# Designing a minibinder against a Streptomyces hydrolase

A tryptophan stands out in one loop of the binding site on this target, an MBL fold metallo-hydrolase from Streptomyces. The site also takes in charged loop residues and strands rich in leucine.

Target sequence: GDLTLEGHTFELKGGPAGLPDRHYLWQAESRALLGGVLLFQQEHVWVADTPTPDDRAAWIDLLDEMAALAPELVVPGHRLPGTAADASAITATRAYLTAFEEELGKAADGAALTEALVKRYPDNGMLIAAQIGAKVAKGEMKWG

The starting design, a helical minibinder of 86 residues: SNSRSKVLSELKDVLPLVKNPNAYALAFLAGIAELSGEYGFPFSEKAVKEVYKLMVKEIEKILKSNIPEEVKEEYRKIKEEVEKLL

The two are predicted to dock like this:
Amino acid sequence: GDLTLEGHTFELKGGPAGLPDRHYLWQAESRALLGGVLLFQQEHVWVADTPTPDDRAAWIDLLDEMAALAPELVVPGHRLPGTAADASAITATRAYLTAFEEELGKAADGAALTEALVKRYPDNGMLIAAQIGAKVAKGEMKWG
Amino acid sequence: SNSRSKVLSELKDVLPLVKNPNAYALAFLAGIAELSGEYGFPFSEKAVKEVYKLMVKEIEKILKSNIPEEVKEEYRKIKEEVEKLL
Repeated sequence: GDLTLEGHTFELKGGPAGLPDRHYLWQAESRALLGGVLLFQQEHVWVADTPTPDDRAAWIDLLDEMAALAPELVVPGHRLPGTAADASAITATRAYLTAFEEELGKAADGAALTEALVKRYPDNGMLIAAQIGAKVAKGEMKWG
Repeated sequence: SNSRSKVLSELKDVLPLVKNPNAYALAFLAGIAELSGEYGFPFSEKAVKEVYKLMVKEIEKILKSNIPEEVKEEYRKIKEEVEKLL
């Protein structure tokens, strides 16, 4: 349900059948979107707990839903300090997930996938997310 | 440096290490605190402190879950930092 603090309402959105635990908050009066764990900017995206292609496709659908709201302020749950608080976090997360699927299809194992992700995103922080996410997606590690 | 910003930055490094509703709630609470501190959303100081109290409660639940000790150590450090803001 909604969260209200000092008369300001934050709508809880998301939680689709494919990702029932994945939500974001929408504050309509300010057009602010709080991405929680769904938005990453200038960091490798944490995909270890969305280990299947279907999970990640459902995540992309949520990002498209967020973009359709045309938010003016976007607070990602994950970003490097000093990054902009606008819709580019939605675009960046979506682009990363798309790239992850492309490189997953080409890489022979988790190490090769990690290397490909680092080459594609050499300036992204949180290298551990790429390392663990790649191993999990290749079946070399379980997360959770 | 801004203590609030430091807490939010450190929290973002550990949030993905725990898959549970308490980590998800914690991320939203941190975002609400960030709206007030970084983007000028007009919450009172009292409301922001209540947000910090709720963050501490979510961290305490995370610390009781079955997660690796090295992850718990990071959450304990963050809990201490949030408590300084109360």

All structures and binding effects here come from computer modelling rather than measurement. Each candidate is made from, and compared with, the best design so far, called the reference.

## Candidate 1

Problem: Binder Glu34, in helix 2, touches target Val75 and forms a salt bridge with Arg79. Is E34Q enhancing, neutral or detrimental?

Solution: Neutral, by prediction. Gln34 keeps the Val75 contact, while binder Glu38 takes over the bridge, which may compensate.

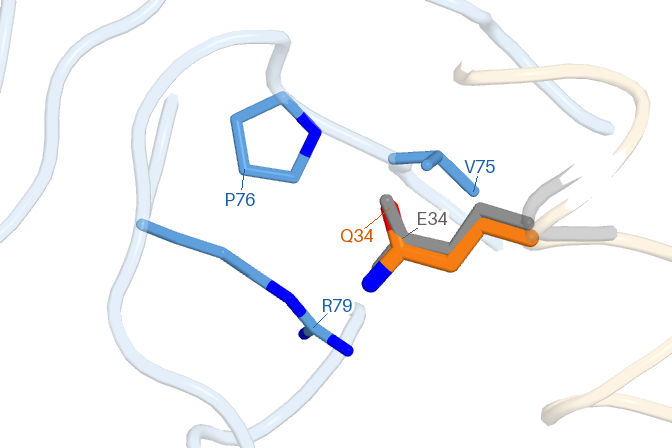
E34Q beside target Val75, Pro76 and Arg79, with the old side chain gray, the new one orange and target residues blue. Dashes in these pictures mark polar contacts in a single prediction; the text goes by what most predictions agree on, which may be fewer bonds.

## Candidate 2

Problem: Binder Leu35 nestles against target Phe10, Leu34, Leu73 and Val75, while binder Ser44 hydrogen-bonds to target Glu6. Do L35R and S44A together make a weaker or stronger partner?

Solution: Far weaker, the model suggests. It cannot place the binder reliably. Burying a charge or removing the serine hydroxyl could be responsible.

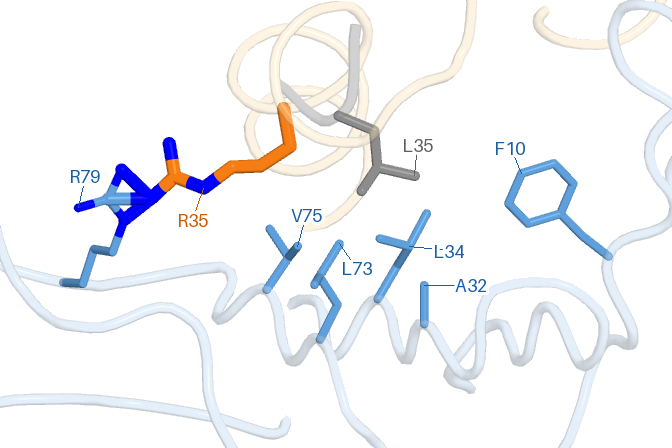
L35R among target Phe10, Leu34, Leu73 and Val75.

## Candidate 3

Problem: E34D shortens the binder acid that meets target Val75 and Arg79. What binding is expected?

Solution: Likely comparable to the reference. Aspartate keeps both interactions, so the shorter reach seems sufficient.

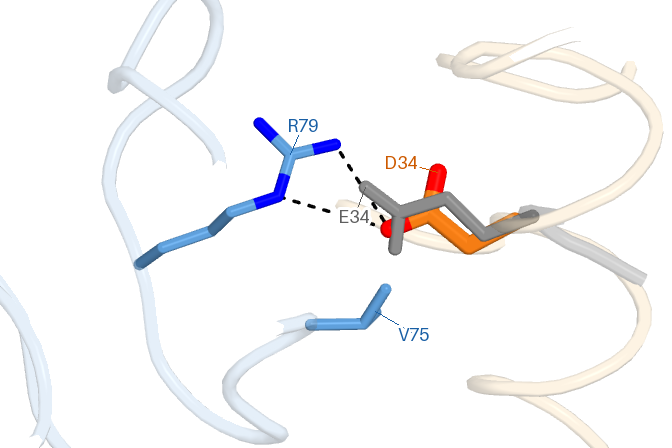
E34D beside target Val75 and Arg79.

## Candidate 4

Problem: Binder Asp13, in helix 1, lies near another negative charge, target Glu43. Should D13N be avoided?

Solution: Not necessarily; it is predicted to be neutral. Asn13 makes no lasting contact, and the repulsion it removes is probably minor.

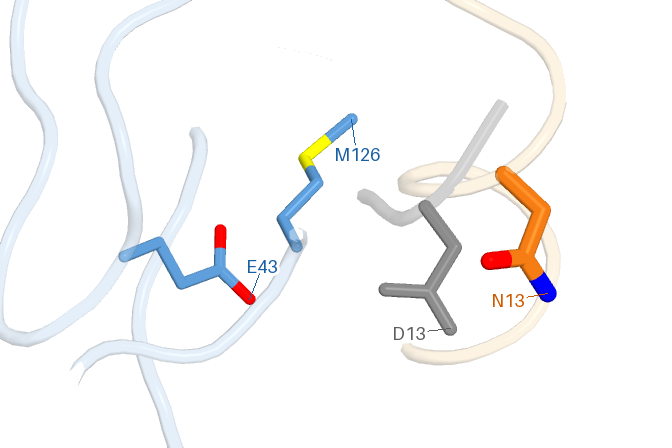
D13N with target Glu43 and Met126.

## Candidate 5

Problem: Binder Tyr24, in helix 2, rests against target Asp21 and Val37. Does Y24F bind better or less well than the reference?

Solution: About as well, by prediction. Phe24 retains only the Val37 contact, suggesting that the hydroxyl contributes little.

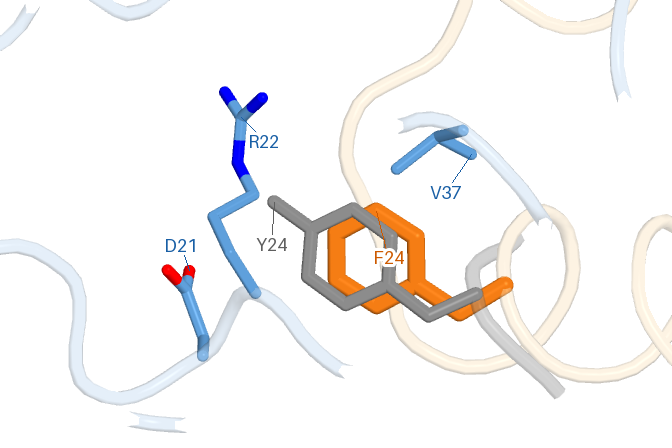
Y24F with target Asp21, Arg22 and Val37.

## Candidate 6

Problem: Binder Ala23, in helix 2, has no regular partner on the target. Is A23K enhancing, neutral or detrimental?

Solution: Enhancing, in the model, and this becomes the reference. The long, positive lysine reaches target Asp49, forming a salt bridge that probably explains the gain. Binder Lys19 also shifts toward target Trp143.

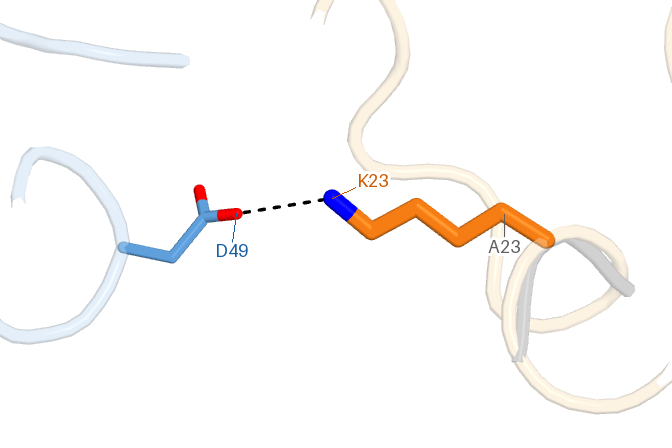
A23K with target Asp49.

## Candidate 7

Problem: Binder Leu15, in helix 1, touches target His78, while Lys61, in binder helix 3, makes no lasting contact. Do L15I and K61E together make a weaker or stronger partner?

Solution: Stronger, by prediction, and both carry forward. Ile15 still touches His78 and Glu61 finds no partner, so the contacts neither explain the gain nor single out either replacement.

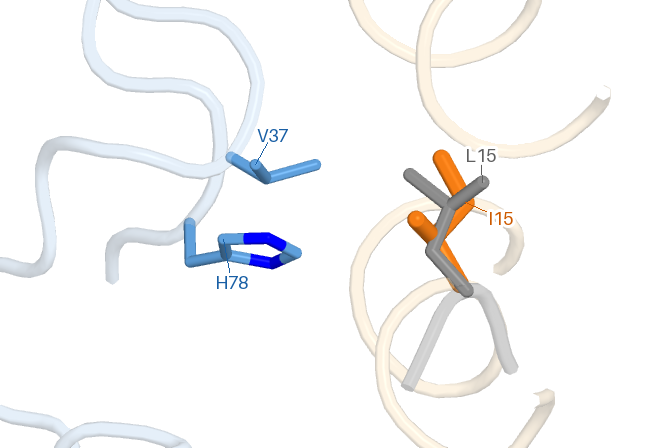
L15I with target Val37 and His78.

## Candidate 8

Problem: Binder Lys19, in a loop, now lies against target Trp143 and Gly144. What binding is expected of K19R?

Solution: Likely comparable to the reference, which keeps lysine. Arginine preserves the charge and the Trp143 contact, which may be enough.

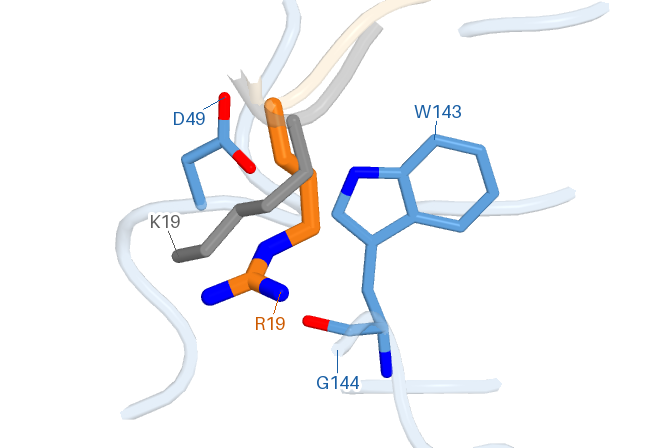
K19R with target Asp49, Trp143 and Gly144.

## Candidate 9

Problem: Binder Leu35 meets target Phe10 and Leu73, and binder Phe43, in a loop, covers target Leu5, Glu6, His8 and Phe10. Should L35A with F43L be avoided?

Solution: Yes, predicted binding drops sharply. Ala35 only grazes target Leu34 and Val75, and Leu43 keeps just Leu5. The smaller side chains probably leave the strands poorly covered, though their effects cannot be separated.

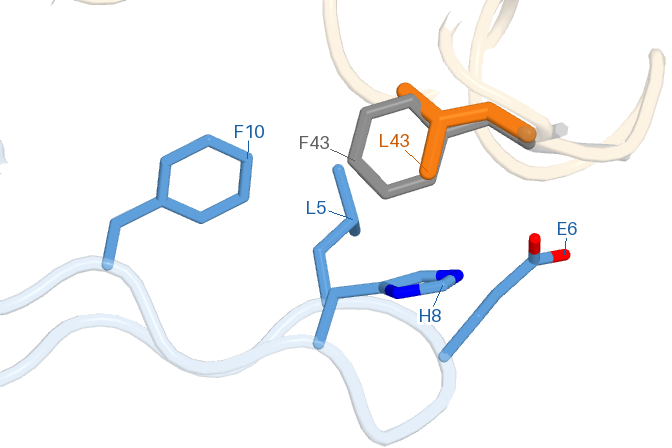
F43L with target Leu5, Glu6, His8 and Phe10.

## Candidate 10

Problem: Binder Pro16, in helix 1, fits against target Trp46, His78 and Met126, with a backbone hydrogen bond to Trp46. Does P16K bind better or less well?

Solution: Far less well, in the model. Lysine keeps these contacts, but binder Leu17 loses Trp46. A long, charged side chain may suit this largely nonpolar spot poorly.

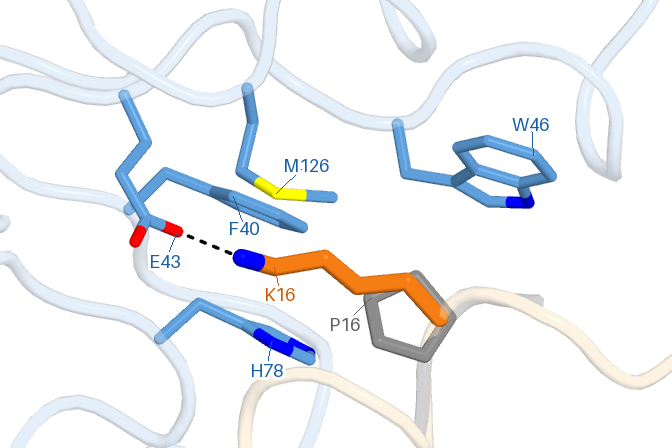
P16K with target Trp46, His78 and Met126.

## Candidate 11

Problem: E34Y puts an aromatic ring where the binder's glutamate meets target Val75 and Arg79. Is it enhancing, neutral or detrimental?

Solution: Strongly detrimental, by prediction. Tyrosine touches both without a salt bridge, and binder Lys12 loses its hydrogen bond to target Pro76. Glutamine is tolerated despite similar losses, so bulk may be the cause.

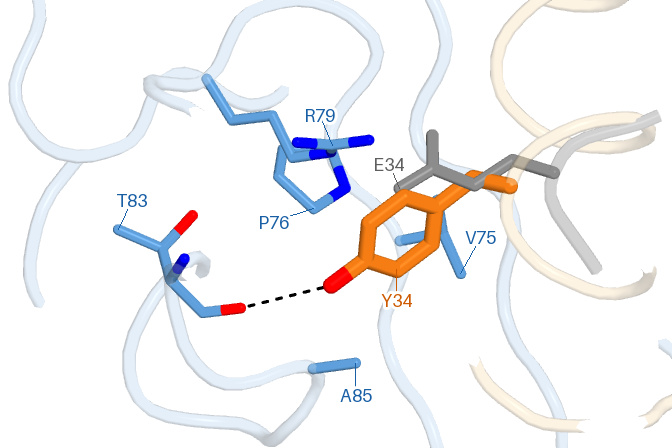
E34Y with target Val75, Pro76 and Arg79.

## Candidate 12

Problem: Binder Lys23 pairs with target Asp49. Is the K23D variant a weaker or stronger partner?

Solution: Much weaker, the model suggests. Asp23 holds no stable contact and may be repelled by Asp49, supporting the case for a positive charge here.

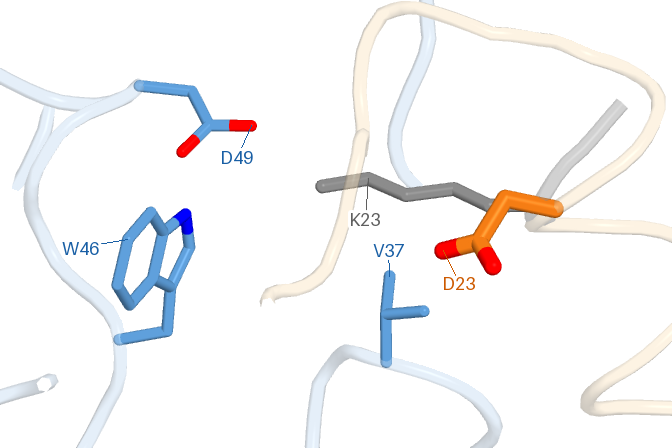
K23D with target Val37, Trp46 and Asp49.

## Candidate 13

Problem: P16I places a branched hydrophobic residue where the binder's proline meets target Trp46, His78 and Met126. What binding is expected?

Solution: Likely impaired relative to the reference. Isoleucine adds target Phe40 to those contacts but loses the backbone hydrogen bond to Trp46. Proline's compact ring seems to fit better than either replacement.

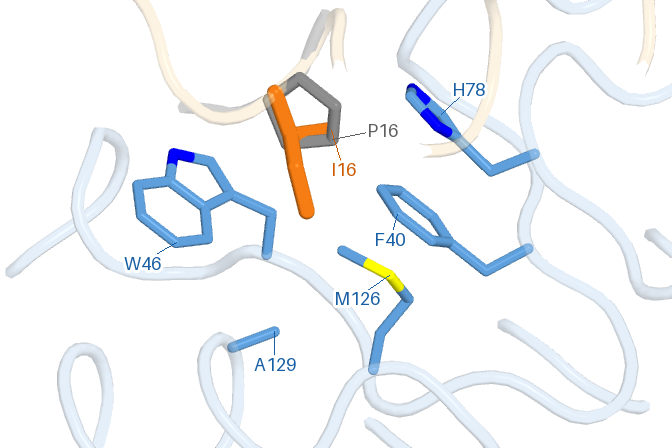
P16I with target Phe40, Trp46, His78 and Met126.

## Candidate 14

Problem: Binder Phe28, in helix 2, sits among target Leu12, His23, Tyr24, Leu25 and Gly36. Should F28W be avoided?

Solution: Yes, computed binding drops. Tryptophan retains only the two leucines, suggesting that its larger ring cannot settle into the same space.

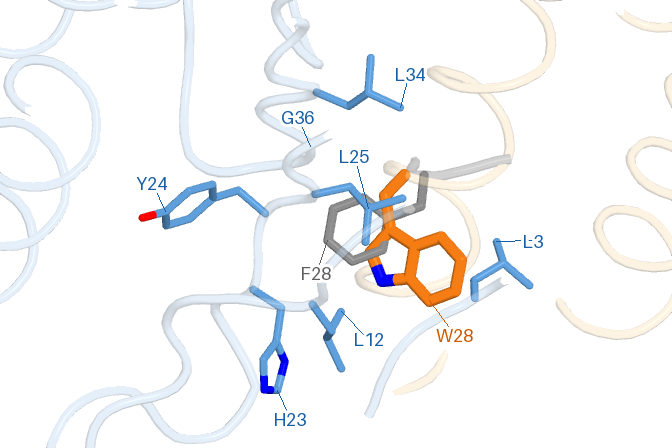
F28W with target Leu12, His23, Tyr24, Leu25 and Gly36.

## Candidate 15

Problem: Binder Tyr39, in helix 2, contacts target Leu73, Val75 and Ala85 and hydrogen-bonds to Arg79. Does Y39V bind better or less well?

Solution: Less well, by prediction. Valine merely brushes Leu73, probably being too short to span this surface.

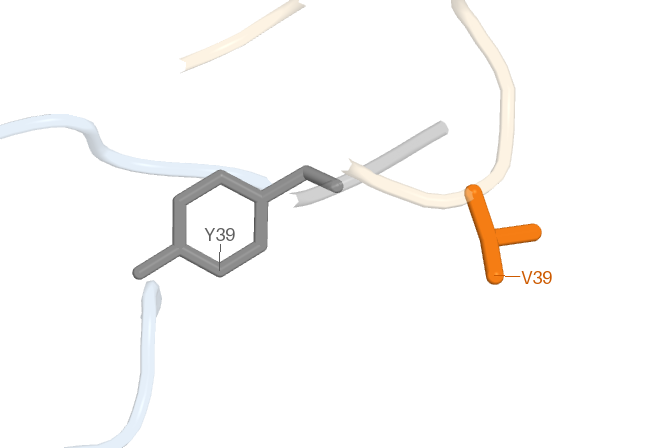
Y39V, with the old binder laid onto the new pose and no target residue close enough to draw.

## Candidate 16

Problem: Binder Ala27, in helix 2, lies against target Gly36. Is A27I enhancing, neutral or detrimental?

Solution: Detrimental, in the model. Isoleucine also reaches target Val37, but binder Phe28 loses target Leu12. The added bulk may disturb its neighbour's fit.

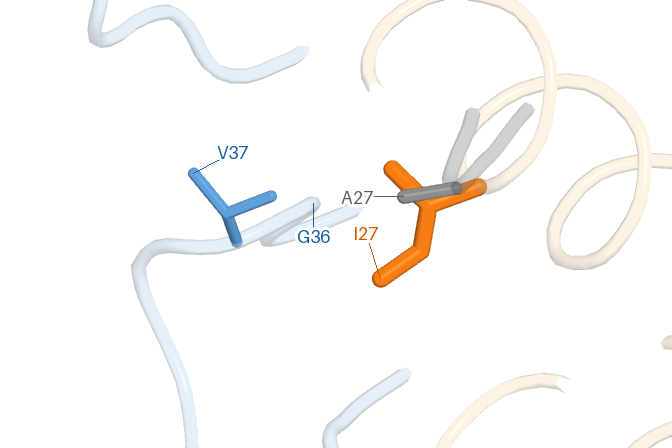
A27I with target Gly36 and Val37.

## Candidate 17

Problem: Binder Lys12, in helix 1, hydrogen-bonds to the backbone of target Pro76 and, through its own backbone, to His78. It also touches target Gly77, near positive Arg79. Does K12I make a weaker or stronger partner?

Solution: Far weaker, by prediction. Isoleucine touches Gly77 and His78 but makes neither hydrogen bond, which likely outweighs any relief from charge repulsion.

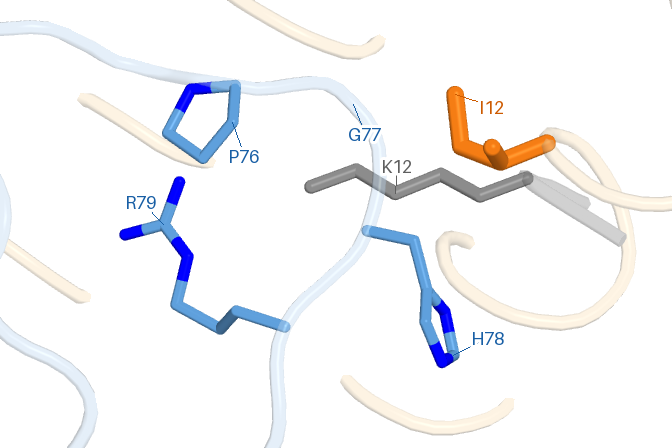
K12I with target Pro76, Gly77, His78 and Arg79.

## Candidate 18

Problem: Binder Tyr24 now rests against target Asp21, Arg22 and Val37. What binding is expected of Y24E?

Solution: Likely improved, and this becomes the reference. Glu24 touches Arg22 and hydrogen-bonds to both the backbone and side chain of target His23. These polar bonds, which neither aromatic residue makes, plausibly explain the gain.

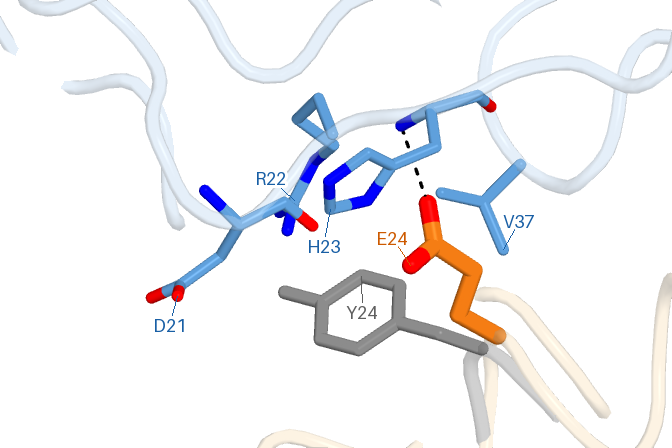
Y24E with target Asp21, Arg22, His23 and Val37.

## Candidate 19

Problem: Binder Glu38, in helix 2, has no consistent target contact in the reference. Should E38R be avoided?

Solution: Yes, predicted binding drops. Arginine gains a hydrogen bond to the backbone of target Thr83 but approaches target Arg79, where repulsion probably costs more.

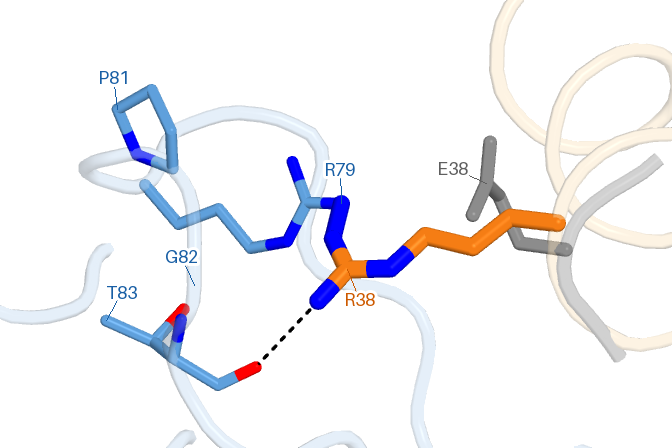
E38R with target Arg79, Pro81, Gly82 and Thr83.

## The resulting design

Candidate 18 is the best overall. It carries L15I, A23K, Y24E and K61E, and is predicted to bind far better than the start, with a confidently modelled interface.

Final sequence: SNSRSKVLSELKDVIPLVKNPNKEALAFLAGIAELSGEYGFPFSEKAVKEVYKLMVKEIEEILKSNIPEEVKEEYRKIKEEVEKLL

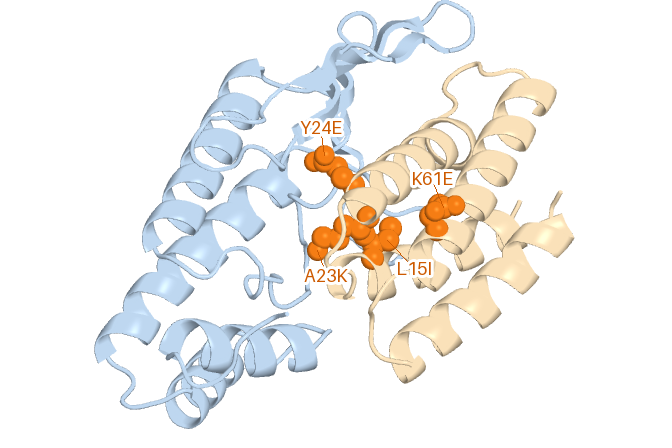
The final complex, with the target pale blue, the binder pale orange and side chains that differ from the start as orange spheres.

## What this target wants

The predictions favor closely fitted hydrophobic coverage of the target's strands by binder Phe28, Leu35, Tyr39 and Phe43, although Leu35 and Phe43 are tested only in paired replacements. They also favor compact residues against the loops: binder Pro16 at target Trp46, and binder Ala27 at target Gly36.

Around this core, they favor matched polar partners: binder Lys12 for the backbone of target Pro76, binder Lys23 for target Asp49, and binder Glu24 for target His23. Binder position 34 accepts glutamate, aspartate or glutamine.

In the binder, the predictions argue against extra bulk at positions 16, 27, 28 and 34, shrinking the hydrophobic core, isoleucine at 12, a negative charge at 23 and a positive one at 38.